Designing an antibody Fv against a chromosome segregation ATPase

The target, from Actinopolymorpha and possibly a single domain of the protein: MKAATPTGKAAVCARALAVQNSVGVLTAQDYTKVRNSQQNIAQVQKNLQSLQAVAPPEWKEQIAALSRAVSQLGKAIENLQGQATTAKAWQALGSAAEGVGKSTDNLRQSLSSTCPDLREGLAH

The starting Fv, numbered sequentially along each chain: VH: EVQLQQSGAELARPGASVKLSCKASGYTYTADIMQWVKQRPGQGLEWIGAISLNIPFTRYIQNFKGKATLTADKSSSTAYMQLSSLASEDSAVYYCARLVFIDGDNFEEYWGQGTSVTVSS VL: DIVMTQSPASLSMAIGEKVTIRCITSTDAGGAVNWYQQKPGEPPKLLISEDGTLQPGVPSRFSSSGYGTDFVFTIENMLSEDVADYYCLQVRGPPATFGGGTKLEIK

Here is the predicted structure of the unmutated complex.
Amino acid sequence: MKAATPTGKAAVCARALAVQNSVGVLTAQDYTKVRNSQQNIAQVQKNLQSLQAVAPPEWKEQIAALSRAVSQLGKAIENLQGQATTAKAWQALGSAAEGVGKSTDNLRQSLSSTCPDLREGLAH
Amino acid sequence: EVQLQQSGAELARPGASVKLSCKASGYTYTADIMQWVKQRPGQGLEWIGAISLNIPFTRYIQNFKGKATLTADKSSSTAYMQLSSLASEDSAVYYCARLVFIDGDNFEEYWGQGTSVTVSS
Amino acid sequence: DIVMTQSPASLSMAIGEKVTIRCITSTDAGGAVNWYQQKPGEPPKLLISEDGTLQPGVPSRFSSSGYGTDFVFTIENMLSEDVADYYCLQVRGPPATFGGGTKLEIK
């Protein structure tokens, strides 16, 4: 017996908002607290999987790109643990954080006509 | 051209607090890290800590034994250091130094001219 | 914290001579040591970054070597403009720590 799937714009936009909110939590945290970072990354990835399940095909690559950027950020945070003053560690973290920002903006732009409320959440 | 603009000299009484600023200008790079260094008169250099100006996270480095608190305003590319419970040993020149990343493993490091803090009894 | 022991504390050299300054870390710093020059009344200047990387605009007479705990900074053919204080900084582990400095003078 299939349960009714949330359909159309409402399902996509609700899950996109969850992604936006969890990325906001991830980008506001103190990365010296590695365990909290791992939890926040896992939450973003869970929300991206949920969005991927209902997203139209034309958005699936941008969702995957954000998922990859978030994974790269997680690796950069782990590399800072206990060894965090080298220039290479700072560079890797900066590059990964920029990647998350760019991928989030690309996804938001792709969804902006379908989910106009996302613009307000990211503009701040 | 990258420039750093540090706030002006501070004269303070023992027990007070001061907040120093260091504003970065020029392009924003992949990573933009502001470091702080202390130099007492006639003494060597002492590293205090560092904070990001453009990574969308707060600070990576702890404060200087409760004496220094580092913050940043990322929209203005300005780093701050608050020194609390001032004593005579806090009289020093405080430098900021900006570490910026150009490409791959290439970096540049730029220094401010320093802010003099004088604690008079 | 990683302790940096820098020697000598002062050094007098004639123009054209080779300058050698050493830094020893208390624990393994890998190649994560920077070298700075500071002239009177000026902020420090980064000359050499991690793994002996010479910074742009720094003359090739400056160099460094070392890995692990023992690091050496060298000026070939000292010039009068090289009169300054010199510092090593390890950046391997927080906090970063400076050596005590070396005052370089002309003999």

Every structure and binding outcome here is a computed prediction, not a measurement.

1. What does heavy-chain Leu99Trp do in CDR-H3? The starting design has no reliable placement on the target, so Leu99 has no identifiable partners. Predicted binding stays about the same, and the swap is dropped. The mutant's position is equally uncertain, so a large aromatic ring here seems insufficient by itself.

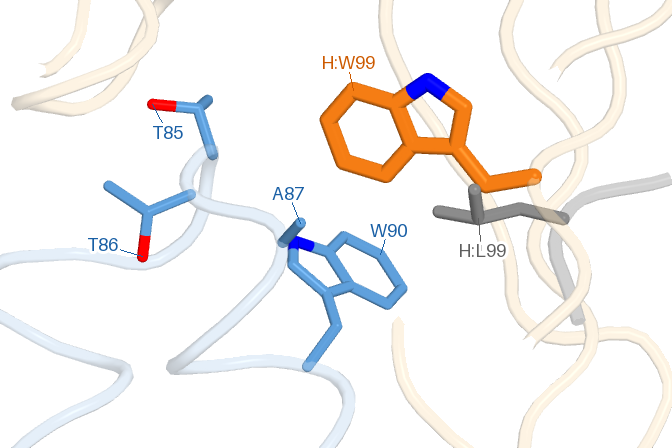
Heavy-chain Leu99Trp with target Thr85, Thr86, Ala87 and Trp90 (old side chain gray, new orange, target blue). Throughout, dashed lines are the polar contacts of just the one model drawn; only those that persist from model to model count as bonds in the text.

2. How does heavy-chain Pro56Leu+Leu99Ile fare? Neither old residue, in CDR-H2 and CDR-H3 respectively, has dependable contacts. Computed binding is essentially unchanged, and the start remains the working design. Removing proline's constraint and moving a side-chain branch still leave the complex unsettled.

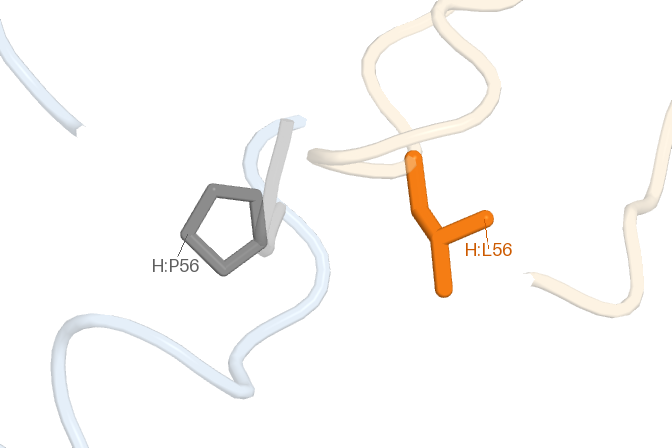
Heavy-chain Pro56Leu, with the old binder laid onto the new pose and no target residue near enough to draw.

3. What follows from heavy-chain Ile55Ser? Ile55, in CDR-H2, cannot yet be assigned target neighbors. Predicted binding is weaker, so isoleucine stays. Losing a hydrophobic side chain could be the cost, but the mutant's placement is too doubtful to confirm this.

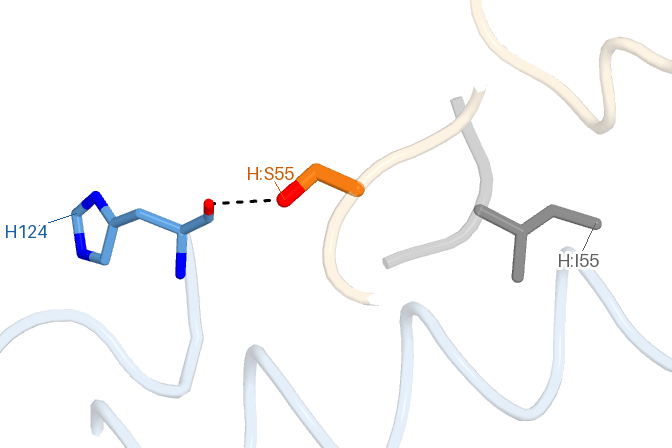
Heavy-chain Ile55Ser with target His124, the old binder laid onto the new pose.

4. What about light-chain Ala32Tyr+Glu50Tyr? The old residues, in CDR-L1 and CDR-L2, have no trustworthy contacts. Computed binding goes down, and both tyrosines are discarded. The pair adds bulk and removes a negative charge, but with the complex still unresolved, no contact explains the decline.

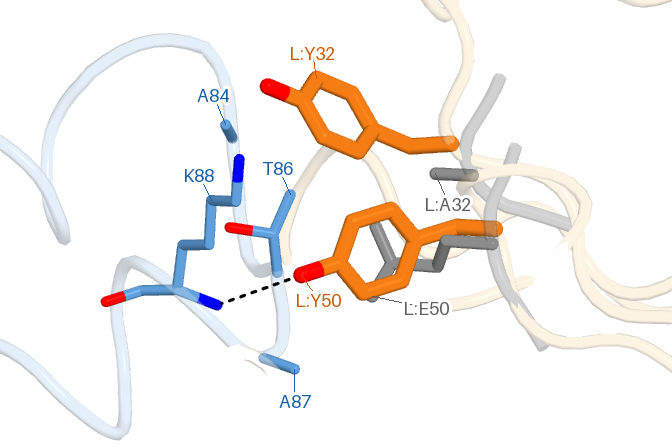
Light-chain Ala32Tyr+Glu50Tyr with target Ala84, Thr86, Ala87 and Lys88.

5. Where does light-chain Glu50Gly+Val91His lead? Like Glu50, Val91 in CDR-L3 has no established partner. Predicted binding is again weaker, and the working design stands. The placement remains unreliable. Both light-chain mutants remove Glu50, which hints that it is useful, though neither tests it alone.

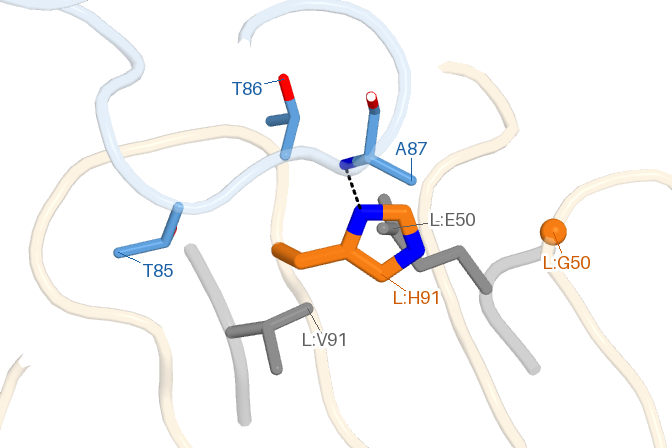
Light-chain Glu50Gly+Val91His with target Thr85, Thr86 and Ala87.

6. What happens with heavy-chain Ile33Leu+Leu99Trp? Ile33 in CDR-H1, like Leu99, has no definable contacts. Computed binding goes up sharply, and this becomes the working design. The Fv now settles into place: Leu33 rests against target Trp90, while Trp99 covers target Thr85, Thr86, Ala87 and Trp90. Since Trp99 alone made little difference, Leu33 matters, perhaps by letting the two tryptophans fit together. Whether Leu33 would suffice alone is untested.

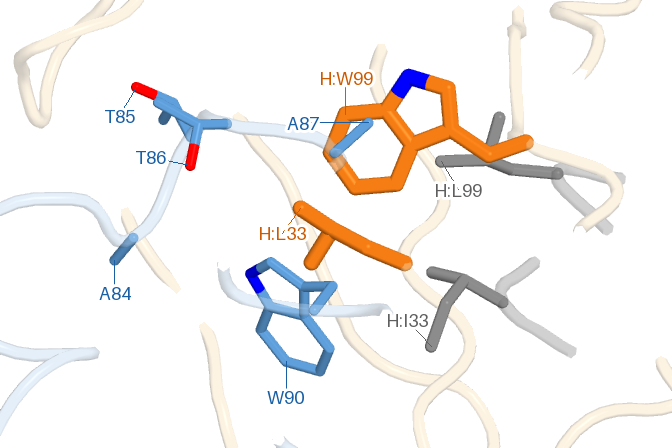
Heavy-chain Ile33Leu+Leu99Trp with target Ala84, Thr85, Thr86, Ala87 and Trp90.

7. How do heavy-chain Asp105Tyr + light-chain Gly93Asn compare? Asp105 in CDR-H3 only grazes target Gln91, and Gly93 in CDR-L3 brushes target Gly82 and Thr85. Predicted binding holds about level, and neither swap is kept. Tyr105 still grazes Gln91, while Asn93 skims target Gly82 and Ala84. Heavy-chain Pro56 gains packing and a backbone hydrogen bond with target Tyr31, but heavy-chain Tyr29 loses its hold on target Gln91 and Gly94, and heavy-chain Ala31 leaves target Leu93. These shifts may cancel.

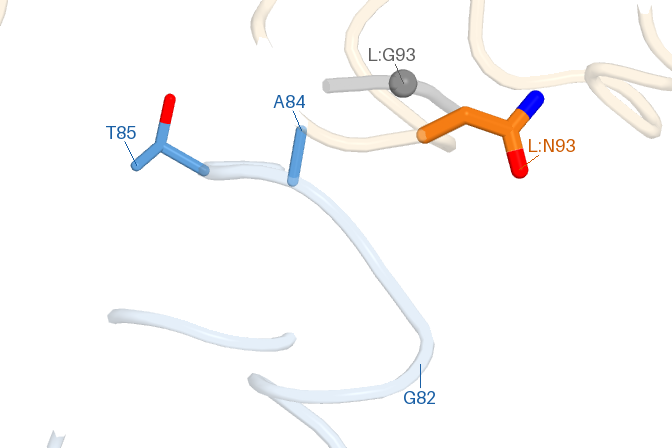
Light-chain Gly93Asn with target Gly82, Ala84 and Thr85.

8. What is the effect of light-chain Pro94Ala? This CDR-L3 proline lies against target Ala84. Computed binding goes down, so proline stays. Alanine keeps that contact, and heavy-chain Arg59 and light-chain Arg92 reach target Ala84 and Gln83, respectively. However, heavy-chain Tyr29 and Ala31 lose the same contacts as in the previous mutant. Proline's rigidity may help orient the Fv.

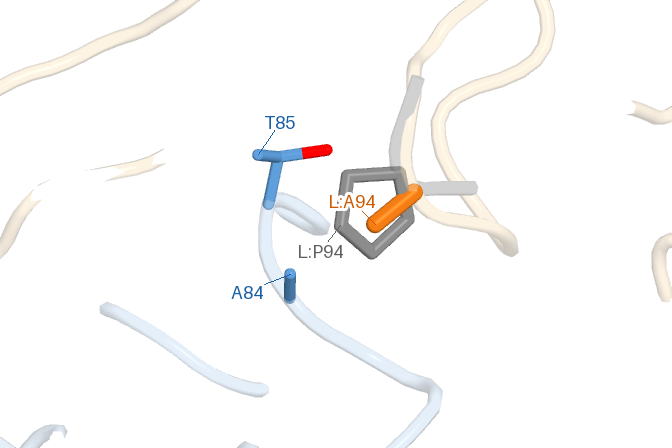
Light-chain Pro94Ala with target Ala84 and Thr85.

9. What comes of heavy-chain Phe57Tyr + light-chain Pro95Tyr? Phe57 in CDR-H2 meets target Thr32, Leu80, Ala84 and Trp90, while Pro95 in CDR-L3 has no lasting contact. Predicted binding is much stronger, and both swaps enter the working design. Tyr57 trades Ala84 for target Tyr31, and Tyr95 just reaches target Thr85. Backbone hydrogen bonds form from heavy-chain Pro56 to target Tyr31 and from light-chain Gly93 to target Gly82, although light-chain Pro94 leaves Ala84. Better seating of both loops is plausible, but neither swap can take sole credit.

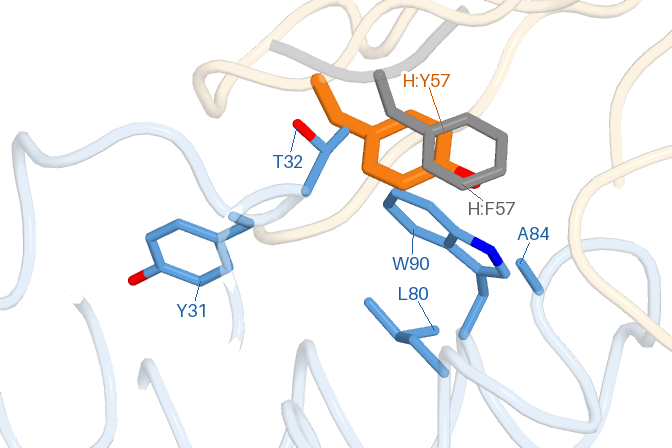
Heavy-chain Phe57Tyr with target Tyr31, Thr32, Leu80, Ala84 and Trp90.

10. What does heavy-chain Tyr57Ser change? Tyr57 spans target Tyr31, Thr32, Leu80 and Trp90. Computed binding goes down steeply, and tyrosine is retained. The mutant no longer docks convincingly. Serine keeps a hydroxyl but lacks the ring shared by phenylalanine and tyrosine, suggesting that this largely hydrophobic patch needs broad coverage.

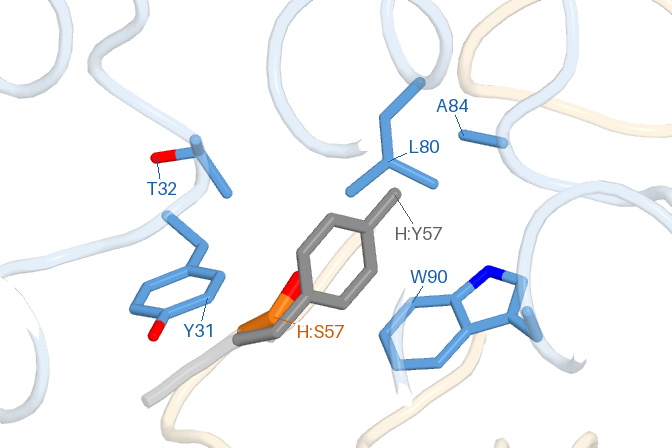
Heavy-chain Tyr57Ser, laid onto the earlier design's pose, with target Tyr31, Thr32, Leu80, Ala84 and Trp90.

11. How does CDR-H3 respond to heavy-chain Phe101Ala+Phe107Pro? Phe101 presses against target Ala87, Trp90 and Gln91, and Phe107 also meets Ala87. Predicted binding is far weaker, and the pair is rejected. No dependable placement survives. Removing both rings probably uncovers this stretch of target helix, and proline may also distort the loop.

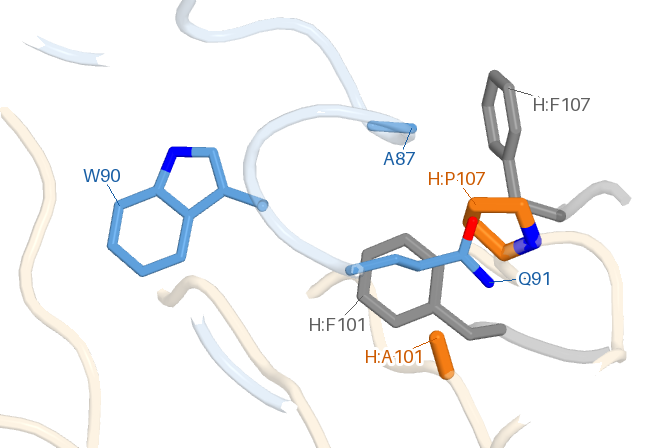
Heavy-chain Phe101Ala+Phe107Pro with target Ala87, Trp90 and Gln91.

12. What does heavy-chain Ile55Leu bring? Ile55 now sits among target Tyr31, Trp90 and Leu93. Computed binding goes up, and leucine joins the working design. Leu55 keeps Tyr31 and Leu93 but leaves Trp90, while heavy-chain Thr30 loses contact with target Gly94. These losses do not explain the gain. Leucine, equally hydrophobic but branched farther from the backbone, may simply fit with less strain.

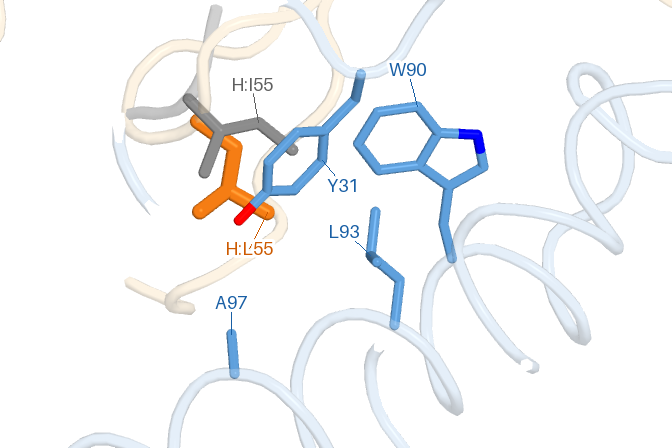
Heavy-chain Ile55Leu with target Tyr31, Trp90, Leu93 and Ala97.

13. What results from heavy-chain Ala31Ser+Phe107Pro? Ala31 in CDR-H1 nestles against target Trp90 and Leu93, and Phe107 against target Ala87. Predicted binding is much weaker, so neither is adopted. Ser31 hydrogen-bonds to the Trp90 backbone and contacts target Gly94 in place of Leu93, while Pro107 still meets Ala87. Heavy-chain Tyr29 loses its hydrogen bond to target Gln91 and its packing with Gln91 and Gly94. A polar group in a hydrophobic niche, a bent CDR-H3, or both could be responsible.

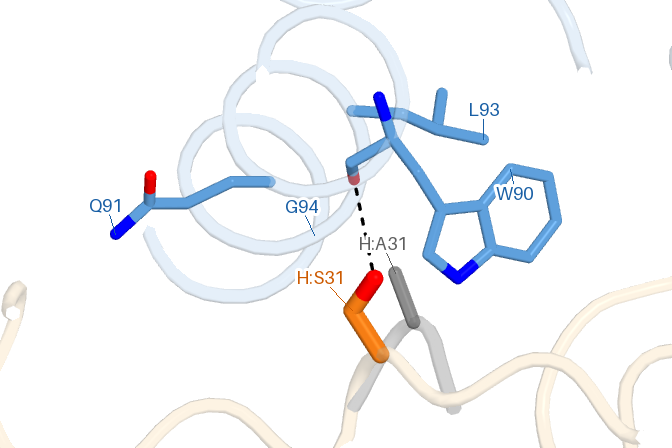
Heavy-chain Ala31Ser with target Trp90, Gln91, Leu93 and Gly94.

14. How does heavy-chain Trp99Leu+Phe101Ala turn out? Trp99 covers target Thr85, Thr86, Ala87 and Trp90, and Phe101 covers target Ala87, Trp90 and Gln91. Computed binding goes down heavily, and both rings stay. Leu99 only skims Thr85, Ala87 and Trp90, Ala101 keeps just Gln91, and heavy-chain Tyr29 loses the same contacts again. Heavy-chain Leu55 gains target Trp90 and Ala97, and light-chain Glu50 bonds to the Ala87 backbone, but these apparently cannot replace the aromatic surface.

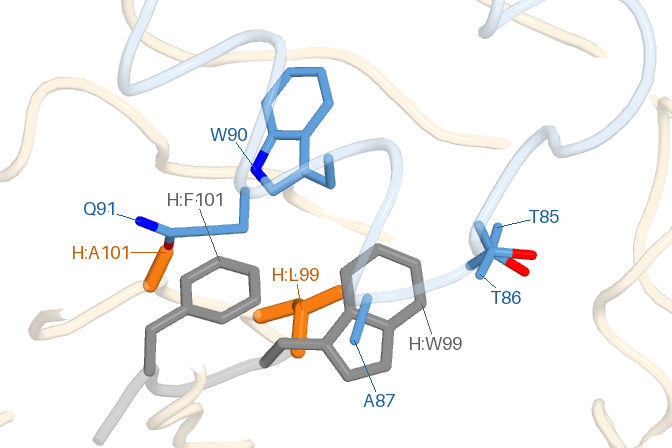
Heavy-chain Trp99Leu+Phe101Ala with target Thr85, Thr86, Ala87, Trp90 and Gln91.

15. What do heavy-chain Ala31Leu + light-chain Arg92Pro do? Ala31 adjoins target Trp90 and Leu93, whereas Arg92 in CDR-L3 lightly touches target Gly82 and Thr85. Predicted binding is far weaker, leaving the working design as it was. Leu31 contacts only target Gly94, and Pro92 grazes Gly82. Heavy-chain Leu55 regains Trp90, but heavy-chain Tyr29 again loses target Gln91 and Gly94. Leucine may be too large for alanine's niche, though proline could also be disturbing CDR-L3.

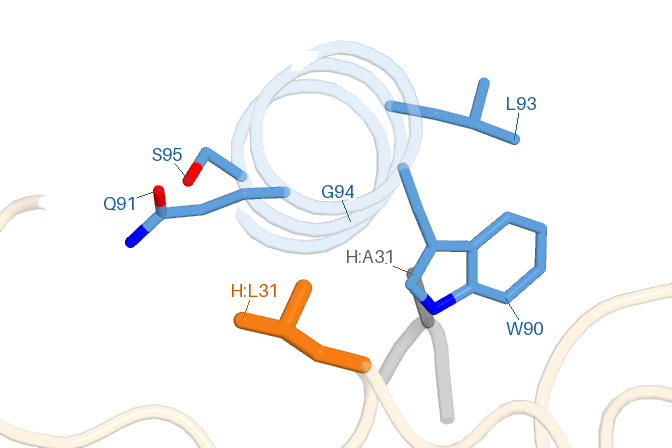
Heavy-chain Ala31Leu with target Trp90, Gln91, Leu93, Gly94 and Ser95.

16. What about heavy-chain Thr58Gln + light-chain Gly93Trp? Thr58 in CDR-H2 brushes target Thr32, and Gly93 forms backbone-to-backbone hydrogen bonds with target Gly82 and Ala84. Computed binding goes down, and the swaps are set aside. Gln58 stays peripheral, while Trp93 exchanges those bonds for one to target Thr85. Heavy-chain Ala31 gains a bond to target Trp90 and heavy-chain Leu55 reaches target Ala97, but heavy-chain Thr30 loses target Glu98. Tryptophan's bulk may prevent the close backbone approach, although the swaps are not tested separately.

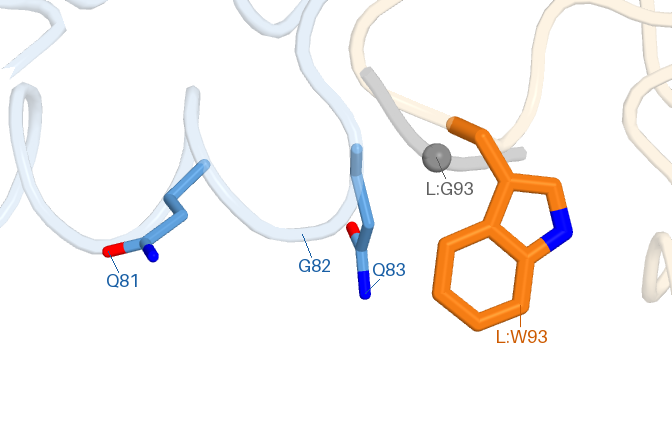
Light-chain Gly93Trp with target Gln81, Gly82 and Gln83.

The best design overall is mutant 12, with far stronger predicted binding than the start and a confidently modeled interface. It carries heavy-chain Ile33Leu+Ile55Leu+Phe57Tyr+Leu99Trp and light-chain Pro95Tyr.

Its sequence: VH: EVQLQQSGAELARPGASVKLSCKASGYTYTADLMQWVKQRPGQGLEWIGAISLNLPYTRYIQNFKGKATLTADKSSSTAYMQLSSLASEDSAVYYCARWVFIDGDNFEEYWGQGTSVTVSS VL: DIVMTQSPASLSMAIGEKVTIRCITSTDAGGAVNWYQQKPGEPPKLLISEDGTLQPGVPSRFSSSGYGTDFVFTIENMLSEDVADYYCLQVRGPYATFGGGTKLEIK

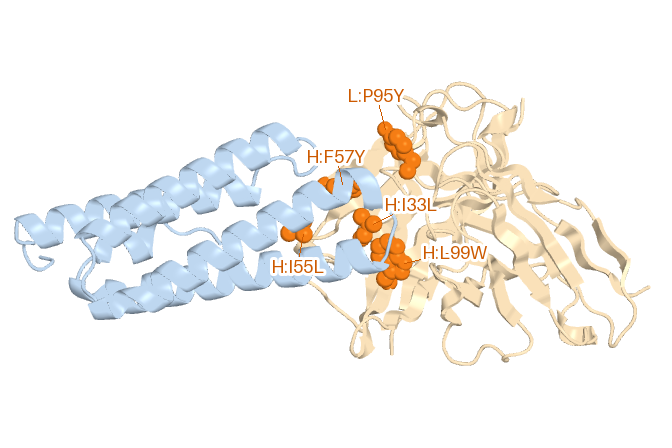
The final complex, with the target pale blue, the binder pale orange and side chains differing from the start as orange spheres.

The predictions favor a hydrophobic enclosure around target Trp90 and the adjoining Thr85 to Ala87 stretch. It uses aromatic rings at heavy-chain 57, 99, 101 and 107, leucine at heavy-chain 33, and a small alanine at heavy-chain 31. Leucine at heavy-chain 55 suits neighboring target Tyr31 and Leu93.

Polar contacts border this core in the model. Heavy-chain Tyr29 hydrogen-bonds to target Gln91 and Ser95, heavy-chain Thr30 to target Glu98, and light-chain Asp51 forms a salt bridge with target Lys88. Heavy-chain Pro56 and light-chain Gly93 pair their backbones with target loop and helix-end residues.

The predictions argue against shrinking the aromatic residues, most clearly heavy-chain Tyr57, and against replacing light-chain Pro94 with alanine. With less certainty, since these swaps come in pairs, they also discourage serine or leucine at heavy-chain 31, proline at heavy-chain 107 or light-chain 92, and tryptophan at light-chain 93.